# Designing a minibinder against Probable N-acetyltransferase 14

The target is Probable N-acetyltransferase 14, a bacterial protein; the sequence shown may be a single domain of it. Enzymes of this kind transfer an acetyl group onto an amine.

Target sequence: MALKIIDHGTPDYTNMVRLREDILRKPLGLTFTPEELEKEKSNLMIGAYEDDKILGCCMLVEEAPQTVRLRQMAVLNDLQGKGVGKALIQFAENLARDHGYRRITMHARKNAVGFYEKMGYNVQGGEFEEVTIPHVVMEKEL

Starting binder, a 69-residue minibinder: MSRRPPFFVIKLSPRTQVYVYAEPIEKNGGVRYTYYIEIDYDDDDDDDDDEISDEVLRLAIRLIRALRA

Backbone model:
Amino acid sequence: MALKIIDHGTPDYTNMVRLREDILRKPLGLTFTPEELEKEKSNLMIGAYEDDKILGCCMLVEEAPQTVRLRQMAVLNDLQGKGVGKALIQFAENLARDHGYRRITMHARKNAVGFYEKMGYNVQGGEFEEVTIPHVVMEKEL
Amino acid sequence: MSRRPPFFVIKLSPRTQVYVYAEPIEKNGGVRYTYYIEIDYDDDDDDDDDEISDEVLRLAIRLIRALRA
């Protein structure tokens, strides 16, 4: 399994967008607009691959000078046996550390809280819904 | 994708190796490099001693970022 930093405007980015649409947007009847895609070009983007096939991705979006938000976490077929999600989060944490960030936050789906807790994340605050799916804020000091 | 020699290899154990690759890409009229880390595990056993450490991964990421600069 290979981990890549994905640059905006490359074939890797095109594949990342397609993956995110399939997993995150199409179930909601949505796609990404060109405006949305242009706004993210400065974000840190990460892909996990097997050979030339993207297996998963995530994104880090600066929220404050020392804080990033993990967003757009998407993994094919819930391949939990291969540890794709774990590898993405570990890579993201170390990429964030190297950029000088001290904290990661996220809006975690309630059914994924156990996964992030095993990675050392803690729940902060109460539940809220996004598109009928319960979420919580989670965070970790780096 | 064609096999290129790795730019850098970190051998953690006989069963676990980290490879850093650099491949040229064209972007907006220029040539840039894409860098990636490949982690080879020799088995699928749960032996956590063979997993890549945060320290090693961070050093590999730092190298990639220095090369991109």
């Amino acid at each position: 399994m290979a981990l890549k930093i994905i640059d905006h405007g490359t074939p890797d980015y095109t594949n990342m967008v397609r993956l995110r649409e399939d997993i995150l947007r199409k179930p909601l009847g949505l796609t990404f607009t060109p405006e949305e895609l242009e706004k993210e070009k400065s974000n840190l983007m990460i892909g996990a691959y097997e050979d030339d096939k993207i297996l998963g991705c995530c994104m880090l979006v600066e929220e404050a000078p020392q804080t990033v938000r993990l967003r757009q976490m998407a993994v094919l077929n819930d391949l939990q046996g291969k540890g794709v999600g774990k590898a993405l989060i570990q890579f993201a944490e170390n990429l964030a550390r190297d950029h000088g960030y001290r904290r990661i936050t996220m809006h975690a789906r309630k059914n994924a809280v156990g996964f992030y807790e095993k990675m050392g994340y803690n729940v902060q605050g109460g539940e809220f819904e996004e598109v009928t799916i319960p979420h919580v804020v989670m965070e970790k000091e780096l | 994708m064609s096999r290129r020699p790795p730019f850098f290899v970190i051998k953690l154990s006989p069963r676990t190796q980290v490879y850093v690759y650099a491949e040229p890409i064209e972007k907006n009229g220029g040539v840039r490099y894409t860098y990636y880390i490949e982690i080879d595990y020799d088995d699928d056993d749960d032996d956590d001693d063979d997993e890549i450490s945060d320290e090693v991964l961070r050093l590999a990421i730092r190298l990639i970022r220095a090369l991109r600069a």

The site lies where several parts of the target meet. Its first strand, M1 to I5, offers an exposed edge and leads into a loop, D7 to T10, and then to P11 and D12. Beside the strand are a helical stretch with K86, Q90, F91, N94 and L95, and a further helical segment with R97, D98 and H99. The surface is therefore mixed: a greasy centre around F91, with charged residues of both signs around it.

Every structure and every verdict on binding below came from a computer model; nothing was measured in the laboratory. The starting binder could not be placed on the target with any confidence, so its own contacts are unknown.

## 1. T34N and L57M

The first mutant carried two mutations: T34N in the binder's strand 3 and L57M in its helix 1. It ranked higher than the starting design and became the parent.

The model now gave a pose it could trust. The binder's M57 lay against the target's Q90, F91 and N94, while N34 made only light contact with K4, I5 and D12. Methionine is long, flexible and nonpolar, which probably suits the face of F91. With no reliable earlier pose to compare, the gain cannot be divided between the two mutations.

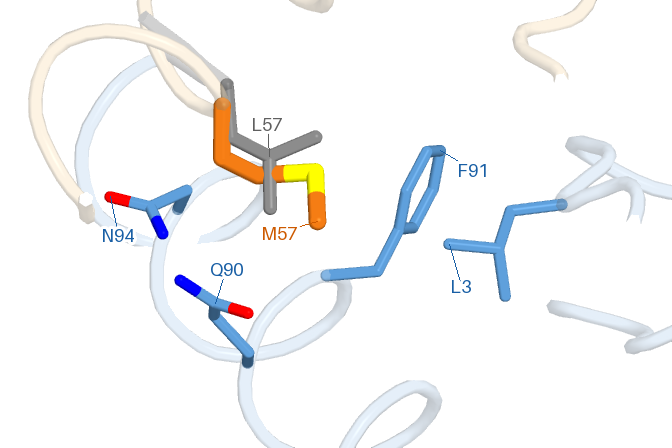
Close-up of L57M, with the old side chain in gray, the new one in orange and target residues L3, Q90, F91 and N94 in blue. Dashes in these pictures mark polar contacts in a single prediction; the discussion ignores those that don't recur across predictions.

## 2. M57A, I64V and R68E

The next mutant changed three positions along helix 1: M57A, I64V and R68E. It was expected to be a far weaker binder, and the parent stayed as it was.

In the parent, M57 covered Q90, F91 and N94, I64 sat against the target's I5, and R68 touched I5 while forming a salt bridge with D7. The mutant had no dependable pose, so its contacts cannot be read. A likely contributor is R68E, which would set a negative charge near the negative D7, but the three mutations were not separated.

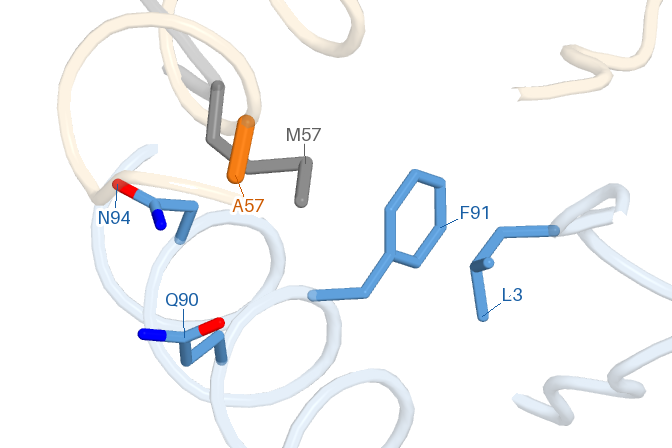
Close-up of M57A, with target residues L3, Q90, F91 and N94.

## 3. M57K and I61L

Here M57K was paired with I61L, one helical turn further along. The pair was expected to hurt binding badly, and the parent was kept.

The parent's I61 packed against F91, N94 and L95, next to the patch covered by M57. Confidence in the pose was lost again. Lysine is about as long as methionine but carries a charge, which probably sits poorly against the aromatic F91. How much I61L added is unknown.

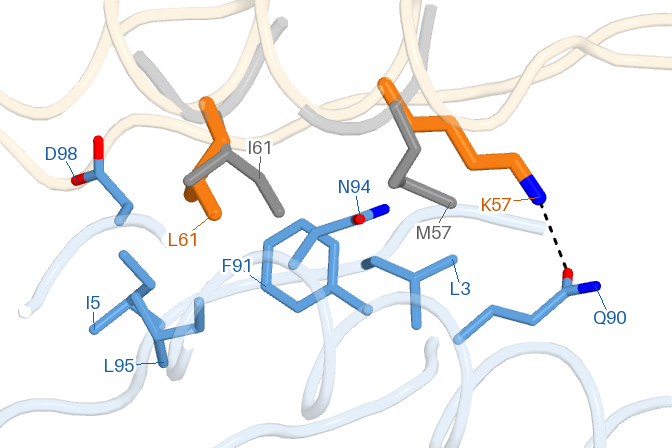
Close-up of M57K and I61L, with target residues L3, I5, Q90, F91, N94, L95 and D98.

## 4. Y36N and E38K

This mutant moved to strand 3 of the binder, with Y36N and E38K. It ranked lower than the parent, which was retained.

Y36 had rested on the target's A2 and K4, and E38 had only grazed M1 and A2. Neither new residue could be placed reliably. Asparagine is smaller than tyrosine and has no aromatic ring, so it probably covers A2 and K4 less well. The charge reversal at 38 may also have mattered.

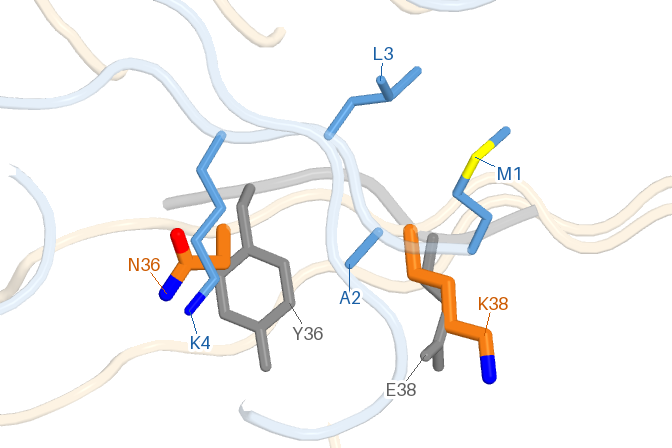
Close-up of Y36N and E38K, with the mutant laid onto the earlier design's pose and target residues M1, A2, L3 and K4 drawn.

## 5. D54N, M57E and R58G

Three mutations fell near the start of helix 1: D54N, M57E and R58G. Together they were expected to weaken binding, and the parent did not change.

This time the pose held, so the contacts can be compared. N54 still hydrogen-bonded to N94 and packed on Q90, and it no longer placed a negative charge near the target's E93. E57 kept some packing on F91 and hydrogen-bonded to Q90 and N94. The clearest loss was at 58: the arginine had packed on N94 and R97, hydrogen-bonded to the backbone of R97 and paired with D98, whereas glycine only brushed N94. Glycine has no side chain to replace that charge, a plausible reason for the drop. Elsewhere, I52's backbone hydrogen bond to Q90 disappeared and R65 gained packing on L95.

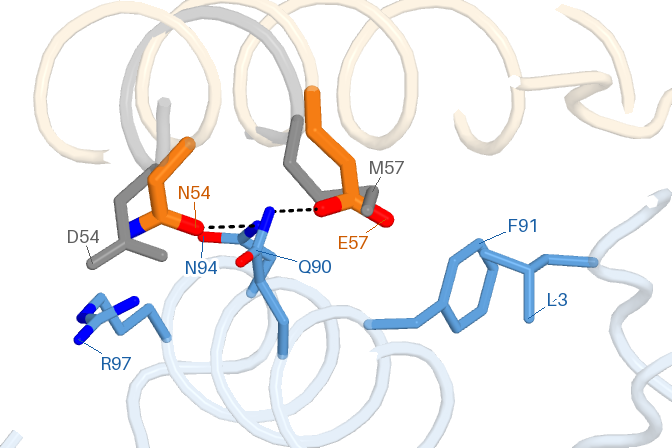
Close-up of D54N and M57E, with target residues L3, Q90, F91, N94 and R97.

## 6. I52R and R68E

R68E returned, now with I52R in the loop just before helix 1. The mutant ranked far lower, and the parent stood.

I52 had reached Q90 through its backbone, and R68 had its salt bridge with D7. Neither contact could be assessed in the mutant, whose pose was not reliable. The like charges of E68 and D7 again offer a reasonable explanation, though I52R could have done part of the damage.

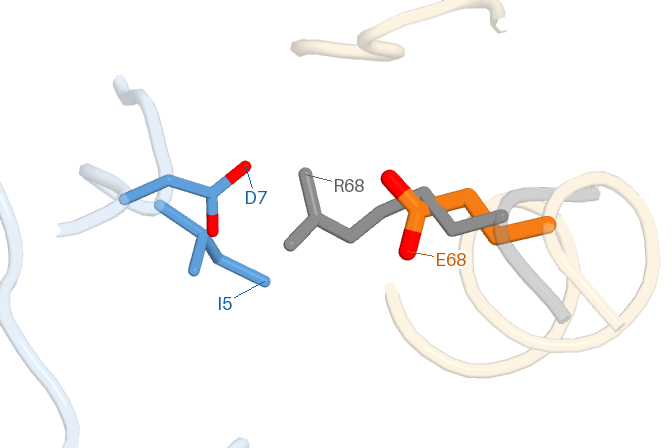
Close-up of R68E, with target residues I5 and D7.

## 7. N34L and E51V

This mutant replaced two polar residues with nonpolar ones: N34L in strand 3 and E51V in the loop before helix 1. It was expected to be a weaker binder, so the parent remained.

N34 had made slight contact with K4, I5 and D12, and E51 had formed a salt bridge with K86. The mutant's pose was too uncertain to show what replaced them. Leucine is probably a poor neighbor for the charged K4 and D12, but the result does not show which mutation mattered more.

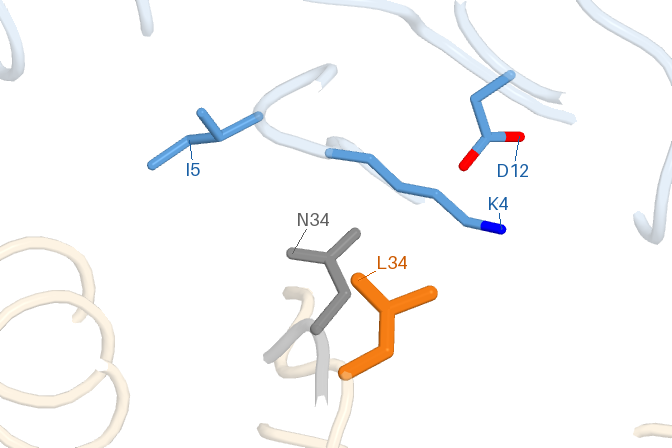
Close-up of N34L, with target residues K4, I5 and D12.

## 8. N34Y, Y36H and R68L

N34Y and Y36H in strand 3 were combined with R68L near the end of helix 1. The combination was expected to hurt severely, and the parent was unchanged.

All three positions touched the target in the parent: N34 lightly, Y36 on A2 and K4, and R68 on I5 and D7. The model could not settle on a pose for the mutant. Leucine could still offer a nonpolar surface to I5, but it has no charge to pair with D7, which may account for part of the loss.

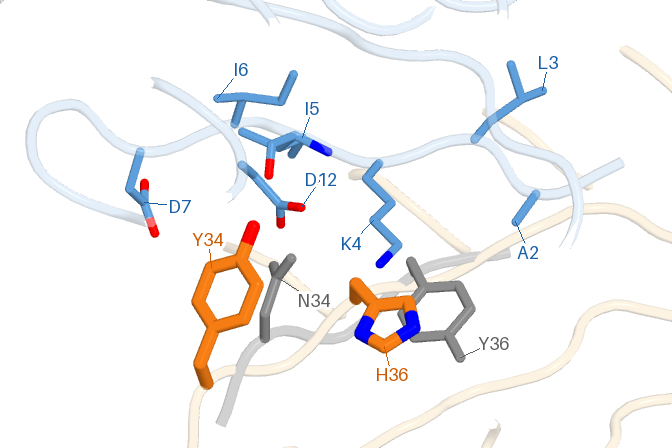
Close-up of N34Y and Y36H, with the mutant laid onto the earlier design's pose and target residues A2, L3, K4, I5, I6, D7 and D12 drawn.

## 9. M1Q and N28D

M1Q altered the binder's first residue, and N28D altered the loop between strands 2 and 3. This mutant ranked higher and became the new parent.

Neither original residue had a steady contact with the target. Q1 came just within reach of the target's D51, and D28 still touched nothing consistently. That is too little to explain the improvement, and the two mutations were not tested apart.

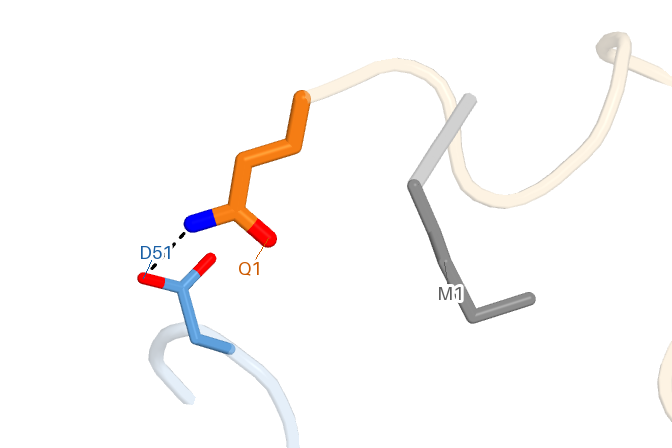
Close-up of M1Q, with the old binder laid onto the new pose and target residue D51 drawn.

## 10. Y36F and I61K

Y36F removed only a hydroxyl group from strand 3, while I61K put a charge on helix 1. The mutant was expected to bind far more weakly, and the parent was kept.

Y36 had packed on A2 and K4, and I61 on F91, N94 and L95. With no trustworthy pose, the fate of those contacts is unknown. A charged lysine facing F91 and L95 is the likelier problem, although this pairing cannot clear Y36F.

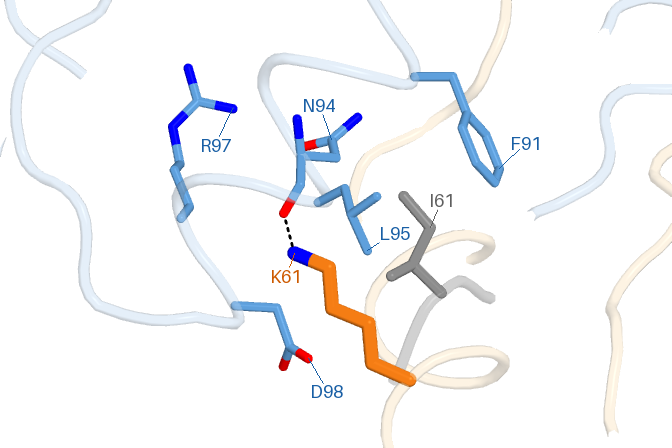
Close-up of I61K, with target residues F91, N94, L95, R97 and D98.

## 11. I37W and I64W

Two isoleucines became tryptophan: I37W in strand 3 and I64W in helix 1. The change was expected to be strongly harmful, and the parent stayed in place.

I37 had paired backbone to backbone with the target's L3 and packed on L3 and F91. I64 had packed on I5 and F91. The mutant's pose was not dependable. Tryptophan is much bulkier than isoleucine, and there was probably no room for the extra size where strand and helix both approach F91.

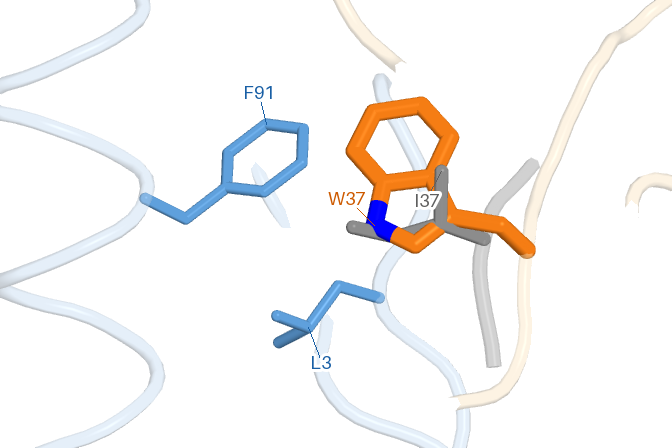
Close-up of I37W, with target residues L3 and F91.

## 12. L12N, P24A and Y33I

These three mutations sat in the binder's sheet: L12N in strand 1, P24A in strand 2 and Y33I in strand 3. The mutant was expected to be a stronger binder and took over as the parent.

None of the three positions touched the target steadily before or after. Elsewhere, E26 gained packing on P11, while N34 lost a hydrogen bond to the backbone of I5. Those shifts point in opposite directions, so the contacts leave the gain unexplained.

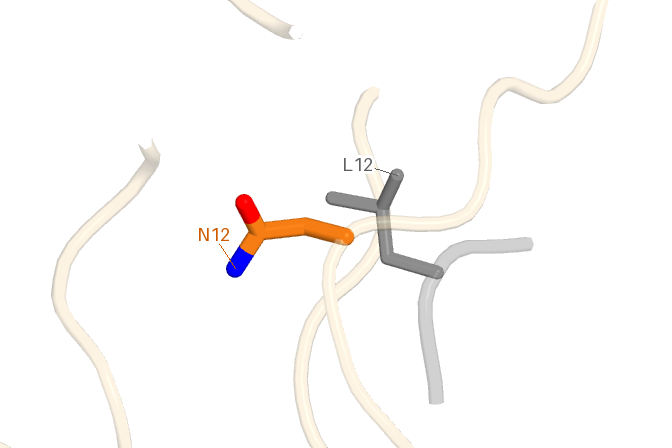
Close-up of L12N, which has no target residue close enough to be drawn.

## 13. T16L and I52V

T16L lay in strand 2, and I52V in the loop before helix 1. The pair was expected to help, and this mutant became the parent.

L16 had no steady contact with the target, as was true of T16. V52 kept the backbone hydrogen bond to Q90, as might be expected when one nonpolar side chain replaces another of similar shape. E38 now packed on M1 and A2 and hydrogen-bonded to the backbone of M1, while Y41 lost its packing on M1. The firmer hold by E38 may have contributed, but how either mutation caused it is not clear.

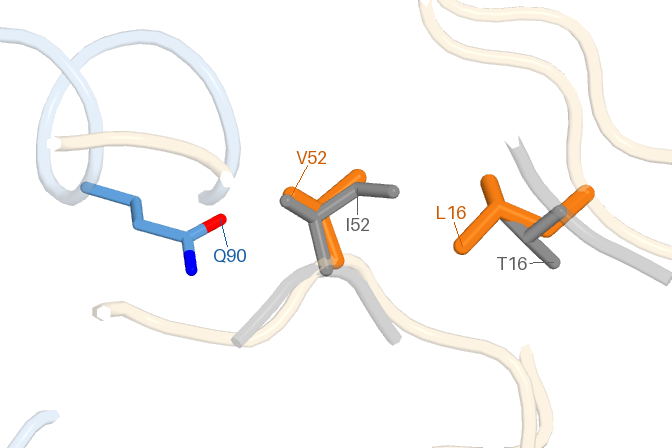
Close-up of T16L and I52V, with target residue Q90.

## 14. D46G and R68Y

D46G fell in the acidic loop, and R68Y near the end of helix 1. The mutant ranked lower, leaving the parent as it was.

D46 had no steady contact to lose. R68 did: its packing on I5 and its salt bridge with D7 both vanished, and Y68 made no lasting contact in their place. Tyrosine carries no positive charge to answer D7, which probably explains at least part of the decline. M57 gained packing on L3, evidently without making up the difference.

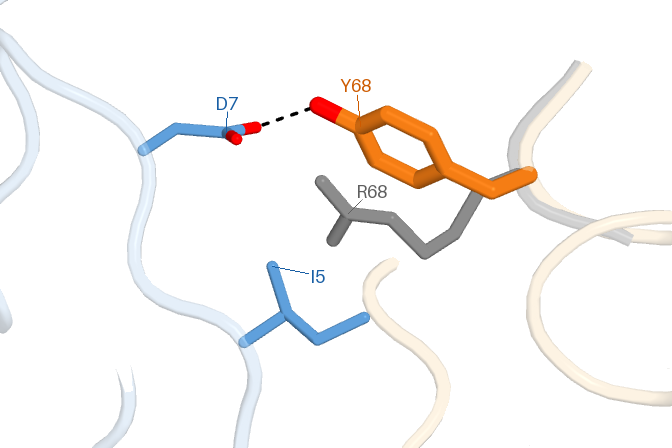
Close-up of R68Y, with target residues I5 and D7.

## 15. K27E, E38S and R65Y

This mutant changed K27E in strand 2, E38S in strand 3 and R65Y in helix 1. It was expected to be a weaker binder, and the parent was retained.

K27 had packed on D7 and T10 and hydrogen-bonded to the backbone of H8; E27 kept none of this. S38 only skimmed M1 and A2, without E38's hydrogen bond. Y65 still packed on L95 and H99 and reached I5, but it lost R65's salt bridge with D98 and its hydrogen bonds. The common thread is probably lost polar and charged pairing, though the share of each mutation is unknown.

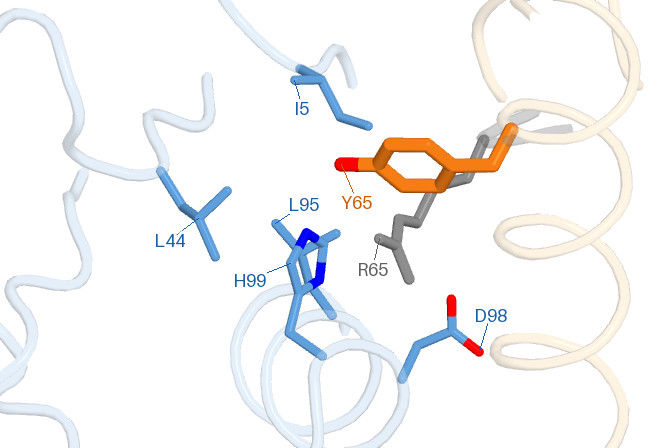
Close-up of R65Y, with target residues I5, L44, L95, D98 and H99.

## 16. R4K and V31P

R4K was a like-for-like charge swap near the binder's start, and V31P put a proline in strand 3. The mutant ranked below the parent, which held its place.

Neither position touched the target before or after. The losses came elsewhere: E38 gave up its hydrogen bond to the backbone of M1 and its packing there, and I61 no longer packed on D98. Proline generally fits poorly within a strand, so V31P may have disturbed the strand that carries E38, but the contacts do not prove it.

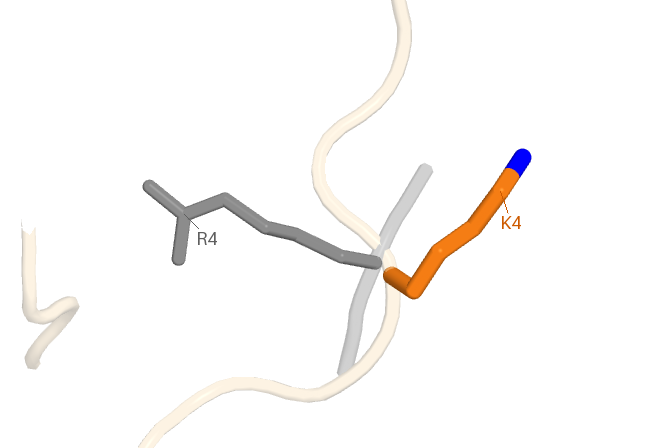
Close-up of R4K, which has no target residue close enough to be drawn.

## 17. R32A, D46G and E51P

R32A in strand 3 was joined by D46G and E51P in the loop before helix 1. The mutant ranked about level with the parent, so the parent was not replaced.

R32 and D46 had no steady contact in either version. P51 only grazed K86, losing E51's salt bridge. D54 also lost its salt bridge with R97, and R58 its packing there. In return, K27 gained a salt bridge with D7, R62 packed on D98, and D28 paired with G9 through the backbone. These gains may have roughly offset the losses.

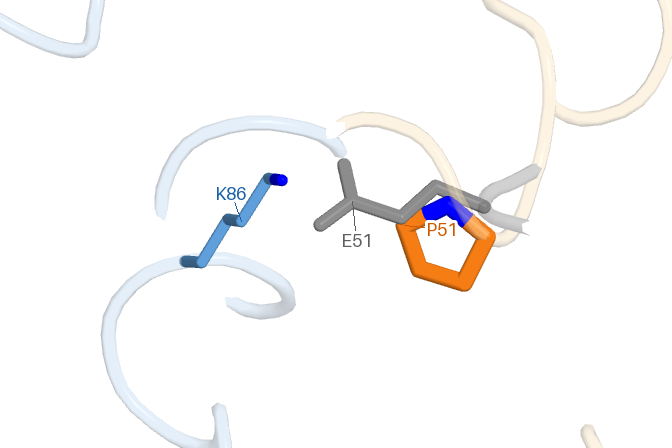
Close-up of E51P, with target residue K86.

## The best design

The best design overall was the mutant carrying T16L and I52V on top of the earlier accepted mutations. It ranked far above the starting design, and its modelled interface was confident.

Final binder: QSRRPPFFVIKNSPRLQVYVYAEAIEKDGGVRINYYIEIDYDDDDDDDDDEVSDEVMRLAIRLIRALRA

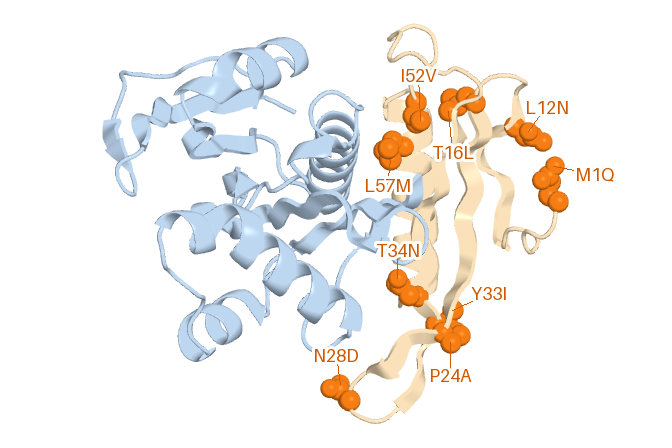
The whole final complex, with the target in pale blue, the binder in pale orange and the side chains that differ from the start shown as orange spheres.

## What this target wants from a binder

The predictions favor a binder that brings a strand and a helix to the site together. On the helix, positions 57, 61 and 64 should stay nonpolar and of middling size, because they meet F91 and its neighbors I5, N94 and L95. Mutants with a charge at 57 or 61, or with tryptophan at 64, all ranked lower, though always in combination with other mutations.

Around that core, the predictions favor positive charge facing the target's acids. R68 answers D7, while R58, R62 and R65 answer D98. Every replacement tried at 68, whether acidic, nonpolar or aromatic, came in a mutant that ranked lower. K27 also appears useful beside D7 and H8. Acidic residues suit the basic spots: E23 faces K4, D48 and E51 face K86, and D54 faces R97. E51 looks the most expendable of these, since one mutant without its salt bridge held level.

On the strand, the predictions favor tyrosine at 36 over A2 and K4, isoleucine at 37 beside L3 and F91, and glutamate at 38 near M1. No substitute at these positions appeared in a mutant that ranked higher, but none was tested alone.

What to avoid, then, is charge against F91, acid near D7, excess bulk where strand and helix converge, and probably proline within the contacting strand. Finally, several favorable mutations lay away from the target, and their benefit remains unexplained. Positions outside the interface are worth exploring, but they offer no firm rule.